Replacements in a nanobody designed against a gamma-butyrobetaine hydroxylase-like domain

The target was a gamma-butyrobetaine hydroxylase-like N-terminal domain-containing protein from Ignavibacteria.

Target sequence: MLPITIKVKEGKFLFVEWDDKTTNAIKLKNLRHFCPCASCKSDREQYSKSYIPIFNDDQVTLSDIEVIGHYAVKIIWKDGHAAGIYEFGFLKQLSDKNQK

Starting nanobody, numbered sequentially along the chain: QVQLVETGGGLVQAGGSLRLSCAASGSTSSIDDMGWFRQAPGKEREFVATIVSDGGTIYYADSVKGRFTISRDNGKNMVYLQMHSLKPEDTAIYYCAAFVKHRDVDPILYMYWGQGTQVTVSS

Computed backbone of the complex, before any changes:
Amino acid sequence: MLPITIKVKEGKFLFVEWDDKTTNAIKLKNLRHFCPCASCKSDREQYSKSYIPIFNDDQVTLSDIEVIGHYAVKIIWKDGHAAGIYEFGFLKQLSDKNQK
Amino acid sequence: QVQLVETGGGLVQAGGSLRLSCAASGSTSSIDDMGWFRQAPGKEREFVATIVSDGGTIYYADSVKGRFTISRDNGKNMVYLQMHSLKPEDTAIYYCAAFVKHRDVDPILYMYWGQGTQVTVSS
């Protein structure tokens, strides 16, 4: 599946419209918590599965989105974190799995 | 408001060459990246190549590296895909894509797609 639109809604969600006309919303705090960069993955592996991170506003506010090739976006956060490359399939997984 | 039209598709024998062109119209000054995707019969649409507006950053799928070359003429709002050493598995509809970044309060990414051009590589 390929996205048509990626944008922030209500300052809280990354909204994705897909090429099959379905739409998904991902909480920005989940997008940040599950950042796929090596540093963030390492941090998650060191904590228990019940760990719930507390983020300040800048850590969960987008500054920019960059397209990486065709299958991913790089998310640039207002706190300066920009190492996460989010593949479109991963965004779909986050949307389906973590919206409860 | 970006429209994309692909041309240059056709029938070619294995080992042959084709050059695809994509013309962008509308709000073309806002386009950040352009690229090519393809869809073979019974398969999902897959990445082929992208080129950033600065012309210096280019990505290729592993399956086409060394055989395909993407280039861009910003003055004419054109992107090209030069294909060499074509194989039957390159048979697909080839789609042009354009990526537009916009900012209201927060960033927005739009993706536009062309109608596609058929490339058929006979063995």

Every structure here, and every gain, loss or tie, is a computational estimate and not a measurement.

The first mutant, with aspartate in place of Pro107 in the nanobody's CDR3, was computed to be unfavorable, so the starting design remained the current lead. The proline had rested against the target's Leu62, Asp64 and Ile65. The mutant could not be placed reliably, but a negative charge probably suited neither the hydrophobic residues nor the neighboring acid.

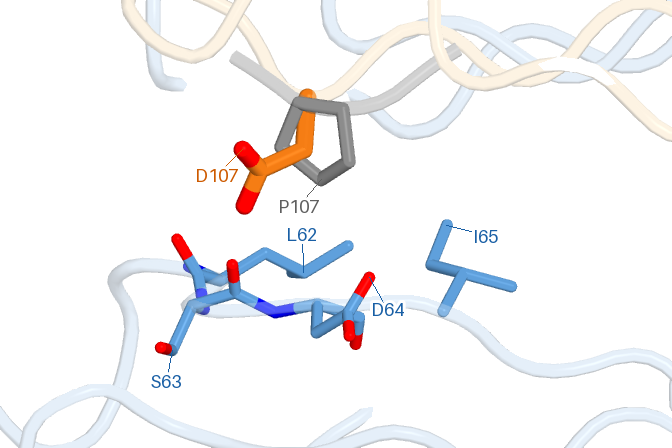
Aspartate in place of Pro107 near Leu62, Asp64 and Ile65, with the old side chain gray, the new one orange and the target's residues blue. Throughout, dashed lines are the polar contacts of just the one model drawn; the description keeps to bonds found in a majority of the models.

Tyrosine in place of Asp33, serine in place of Thr50, phenylalanine in place of Lys101 and asparagine in place of Pro107 were together computed to be unfavorable and were dropped. The first two positions, in CDR1 and CDR2, had only grazed the target. Phenylalanine could not maintain Lys101's salt bridge to the target's Asp64, and asparagine was polar where proline had been nonpolar. With the pose uncertain, no single replacement could be blamed.

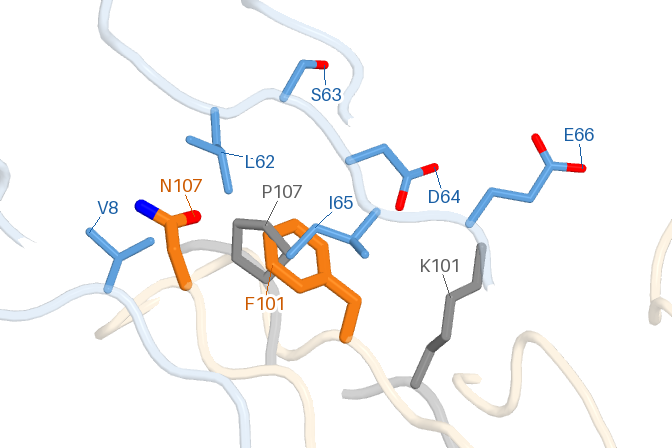
Asparagine in place of Pro107 and phenylalanine in place of Lys101, near the target's Leu62, Asp64 and Ile65.

Isoleucine in place of Phe99 in CDR3 was computed to be neutral and was not kept. The ring had leaned on the target's Val67. Another hydrophobic side chain might have served equally well, though the model was too uncertain to show it.

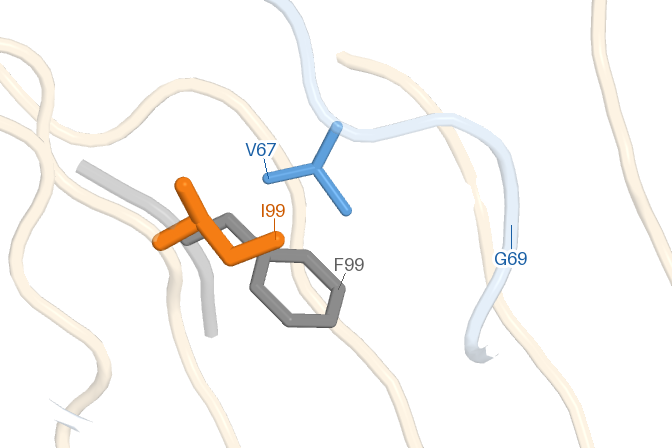
Isoleucine in place of Phe99, with the target's Val67 and Gly69.

Leucine in place of Met111 in CDR3 was computed to be favorable and became the current lead. Methionine had touched the target's Pro3 and Ile4, with a backbone hydrogen bond to Ile4. Leucine preserved these and also reached Ile6, while the nanobody's Trp113 gained a hydrogen bond to the backbone of Pro3. The branched, less flexible side chain seemed to fit this hydrophobic strand more snugly.

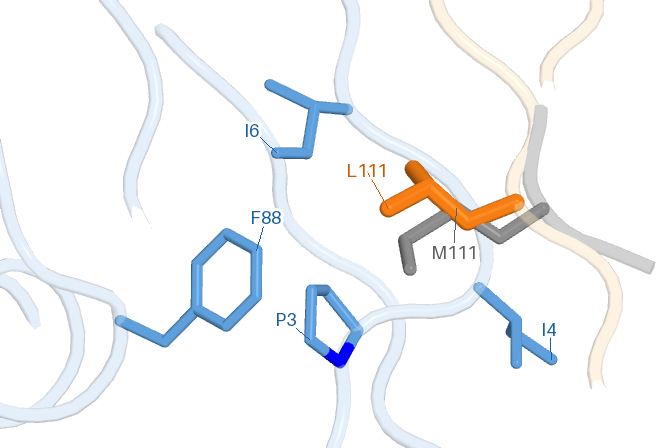
Leucine in place of Met111, with the target's Pro3, Ile4, Ile6 and Phe88.

A CDR3 mutant with serine in place of Asp106 and alanine in place of Leu109 was computed to be unfavorable and was discarded. Asp106 had lain against the target's Val8, while Leu109 had paired backbones with Ile6 and nestled among Ile6, Ile65 and Val67. No dependable pose emerged. Alanine may have left that hydrophobic patch underfilled, although serine could also have contributed.

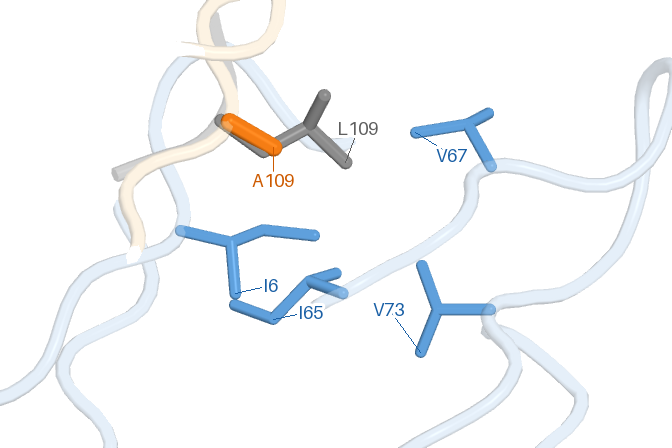
Alanine in place of Leu109, among the target's Ile6, Ile65, Val67 and Val73.

With tyrosine in place of Phe99, the change was computed to be favorable, giving a new lead. The ring still met the target's Val67, but now also touched Pro3 and hydrogen-bonded to its backbone. The nanobody's Asp32 gained a bond to the backbone of Val67, while its Arg103 lost one to Ser63. The hydroxyl, which both phenylalanine and isoleucine lack, was the likely advantage.

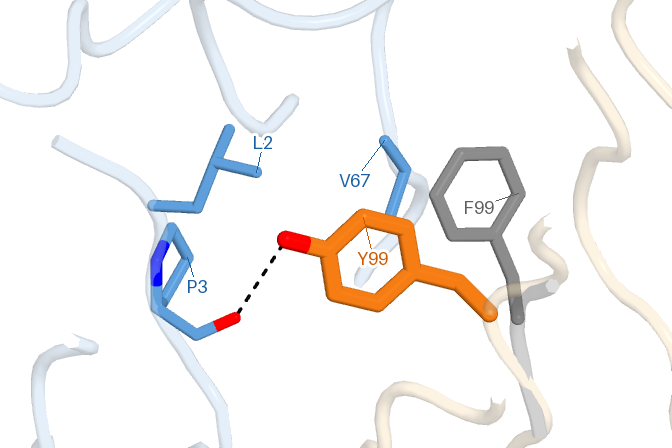
Tyrosine in place of Phe99, with the target's Leu2, Pro3 and Val67.

Arginine in place of Tyr110 in CDR3 was computed to be favorable and was carried forward. Both side chains lay against the target's Thr5, so the local contact did not explain the gain. The surrounding loop shifted: the nanobody's Ile108 formed a backbone hydrogen bond with Ile6, and Pro107 moved from Asp64 to Thr5.

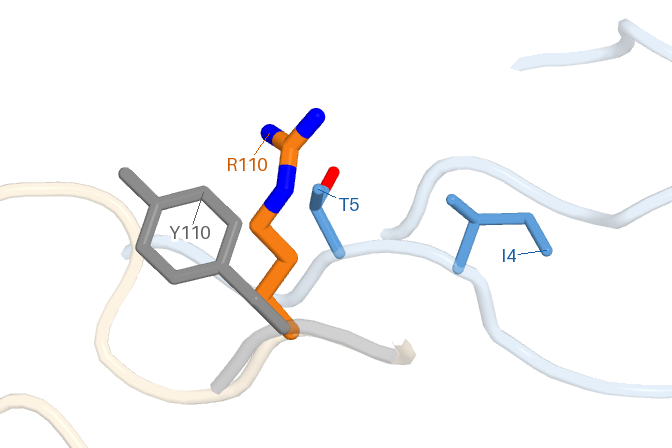
Arginine in place of Tyr110, beside the target's Ile4 and Thr5.

Leucine in place of Pro107 was computed to be neutral, leaving the current lead unchanged. The residue left the target's Thr5 for Asp64 and Ile65 and formed a backbone hydrogen bond with Val8. Unlike proline, leucine has an amide hydrogen to donate. However, the nanobody's Ile108 lost its bond to Ile6, perhaps canceling the benefit.

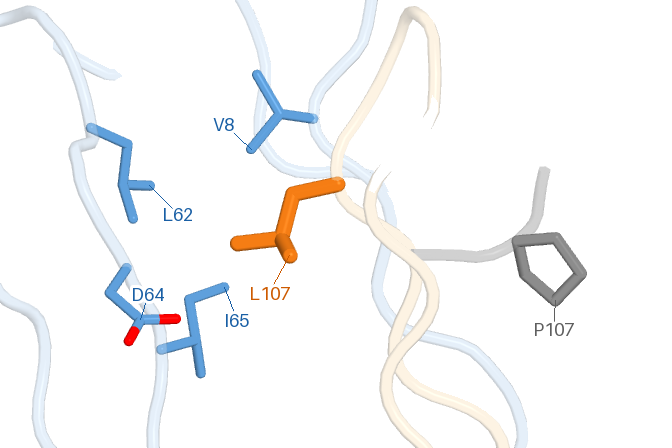
Leucine in place of Pro107 near the target's Val8, Asp64 and Ile65, with the old binder laid onto the new pose.

Serine in place of Asp33 and arginine in place of Val52 were jointly computed to be favorable, and both entered the lead. Serine loosened position 33's contact with the target's Val67. In CDR2, valine had made no consistent contact, whereas arginine formed a salt bridge with Glu66 and a hydrogen bond to the backbone of Val67. Adding a positive charge and removing a negative one plausibly suited this acidic strand, though the two effects were not separated.

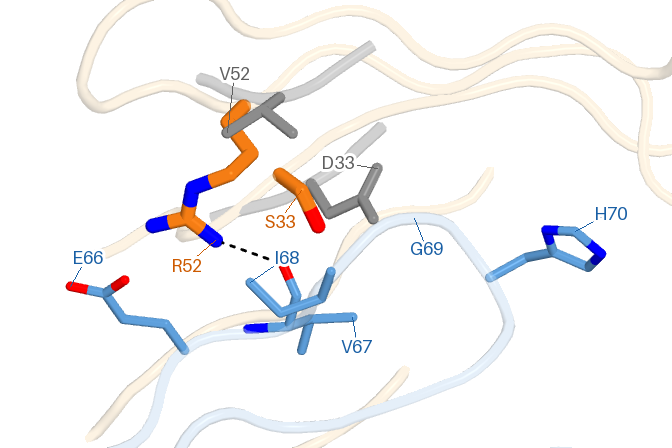
Serine in place of Asp33 and arginine in place of Val52, near the target's Glu66, Val67 and Ile68.

On this new background, leucine in place of Pro107 was computed to be neutral and was set aside. It exchanged proline's contacts with the target's Thr5 and Lys7 for Asp64 and Ile65. As before, a backbone bond to Val8 appeared while the one between the nanobody's Ile108 and Ile6 vanished.

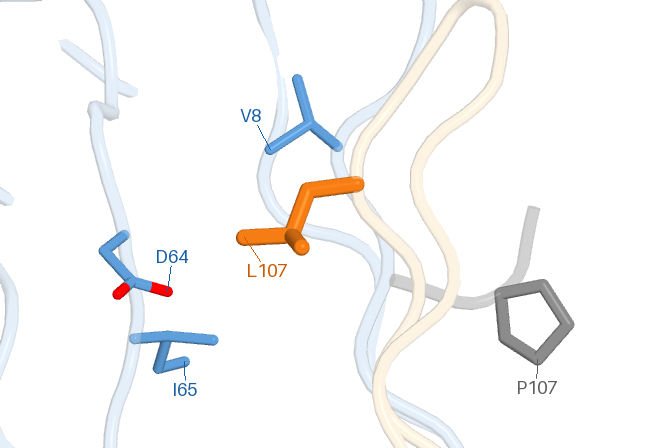
Leucine in place of Pro107 by the target's Val8, Asp64 and Ile65, with the old binder superimposed on the new pose.

Proline in place of Ile108 in CDR3 was computed to be unfavorable and was not adopted. Isoleucine had rested on the target's Ile6 and paired backbones with it, but proline only brushed Ile6 and Lys7. Its ring and missing amide hydrogen probably disrupted the pairing, and this time no backbone bond to Val8 arose to compensate.

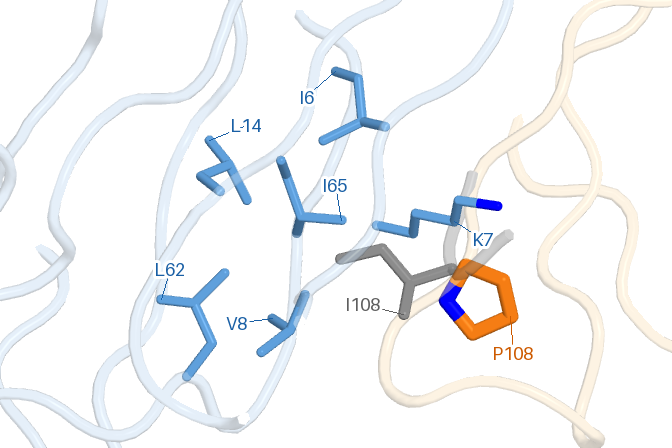
Proline in place of Ile108, near the target's Ile6, Lys7 and Val8.

The next mutant combined leucine in place of Tyr99, tryptophan in place of Asp106, and tyrosine in place of both Pro107 and Ile108. It was computed to be strongly unfavorable, and the current lead stood. Leucine lacked the hydroxyl that had presumably bonded to the target's Pro3, and the consecutive aromatics may have crowded the loop where it had followed Thr5, Ile6 and Lys7. Without a trustworthy pose, both explanations remained guesses.

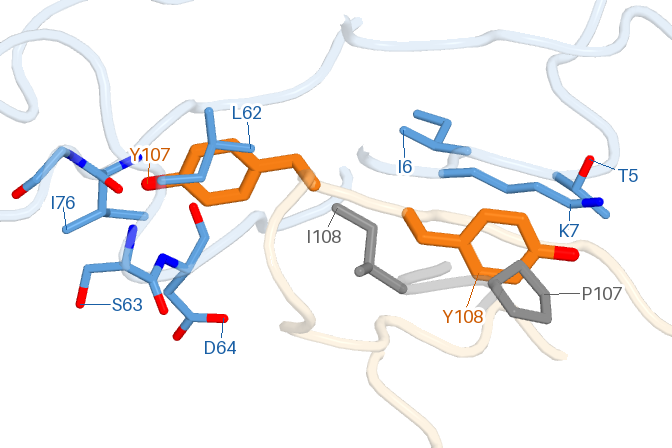
Tyrosine in place of Pro107 and Ile108 near the target's Thr5, Ile6 and Lys7, with the mutant laid onto the earlier design's pose.

Arginine in place of Asp54, leucine in place of both Lys101 and Pro107, and threonine in place of Ile108 were computed to be favorable as a set, and all joined the lead. In CDR2, Asp54 had sat near the like-charged Glu66 of the target, whereas arginine formed salt bridges with both Glu66 and Asp64. Leu101 gave up lysine's bridge to Asp64 and its bond to the backbone of Ile65, but the nanobody's Arg103 now engaged Asp64 too.

Leu107 paired backbones with the target's Val8 and settled against Leu62, Asp64 and Ile65, while Thr108 lost the Ile6 bond and lay beside Lys7. Since Leu107 alone had been neutral, the charge reversal at position 54 was an appealing explanation, but it was never isolated.

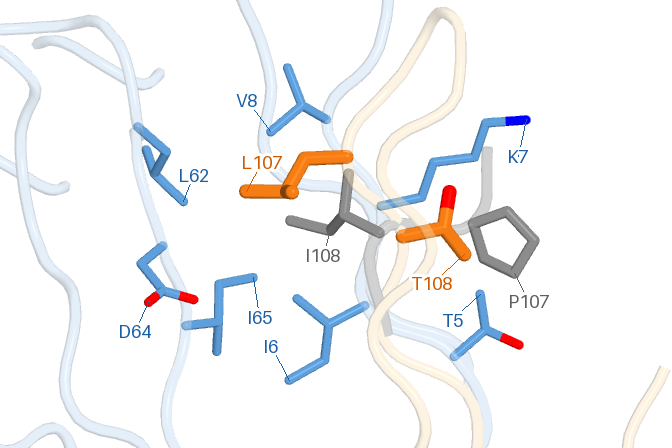
Leucine in place of Pro107 and threonine in place of Ile108 near the target's Lys7, Val8, Leu62 and Ile65, with the old binder laid onto the new pose.

Tyrosine in place of Arg52 was computed to be unfavorable, so arginine stayed. Tyrosine hydrogen-bonded to the backbone of the target's Val67 and Gly69 and touched Ile68, but forfeited the salt bridge with Glu66. The nanobody's Asp32 also lost packing against Glu66 and Val67. The new contacts apparently could not replace the charge pairing.

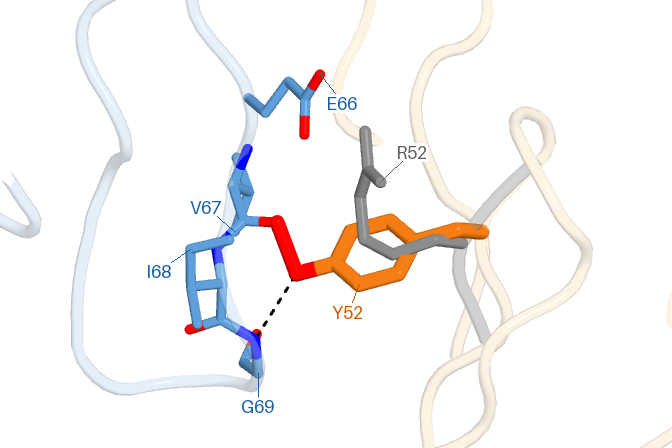
Tyrosine in place of Arg52, along the target's Glu66, Val67, Ile68 and Gly69.

Leucine in place of Tyr99, tyrosine in place of Leu101, phenylalanine in place of Leu107 and threonine in place of Arg110 were collectively computed to be strongly unfavorable, and none was kept. Leu99 lost the target's Pro3, Phe107 lost Ile65 and the Val8 backbone bond, and the nanobody's Asp32 came away from Val67. Tyr101 gained a hydrogen bond to Asp64, Asp106 took over the pairing with Val8, and position 110 remained peripheral. Both large declines included Leu99 and an aromatic at 107, making each a suspect.

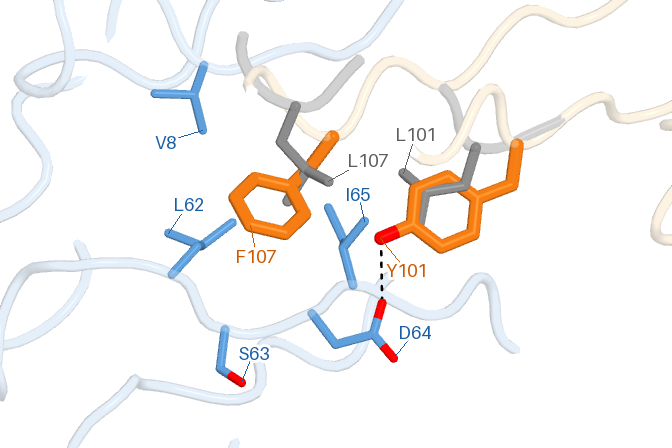
Phenylalanine in place of Leu107 and tyrosine in place of Leu101, near the target's Leu62, Ser63, Asp64 and Ile65.

Valine in place of Arg110 was computed to be neutral and was not retained. Both residues only skimmed the target's Ile4 and Thr5, suggesting that arginine's charge mattered little in this lead.

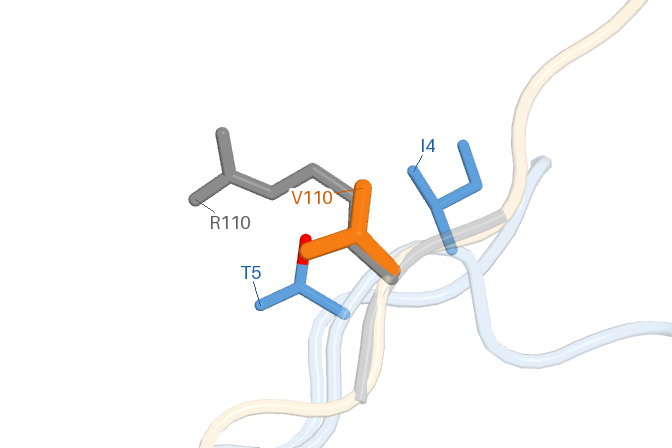
Valine in place of Arg110, beside the target's Ile4 and Thr5.

The best design overall was therefore the current lead, computed to be far more favorable than the start, with a confidently predicted interface. It carried Ser33, Arg52, Arg54, Tyr99, Leu101, Leu107, Thr108, Arg110 and Leu111.

Final sequence: QVQLVETGGGLVQAGGSLRLSCAASGSTSSIDSMGWFRQAPGKEREFVATIRSRGGTIYYADSVKGRFTISRDNGKNMVYLQMHSLKPEDTAIYYCAAYVLHRDVDLTLRLYWGQGTQVTVSS

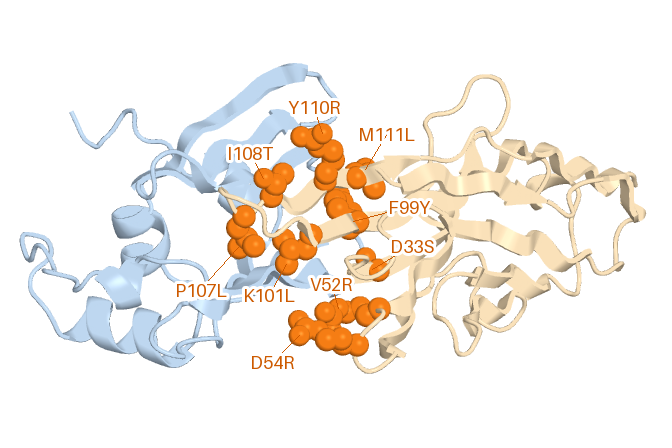
The whole final complex, with the target pale blue, the nanobody pale orange and the side chains that differ from the start as orange spheres.

For this target, the predictions favored a CDR3 running along the strand from Ile4 to Val8, with backbone pairing from nanobody positions 107, 109 and 111. Leucines at 109 and 111 suited the hydrophobic surface around the target's Ile4, Ile6, Ile65 and Val67, while 107 accepted leucine or proline. Tyrosine at 99 supplied both a ring for Val67 and a hydrogen bond to Pro3. The target's acidic Asp64 and Glu66 were best met by positive charge, from arginines at 52, 54 and 103.

The predictions argued against aspartate at 107, proline at 108 and tyrosine in place of Arg52. Less certainly, because they came only in combinations, they also discouraged alanine at 109, leucine at 99 and bulky aromatics from 106 to 108.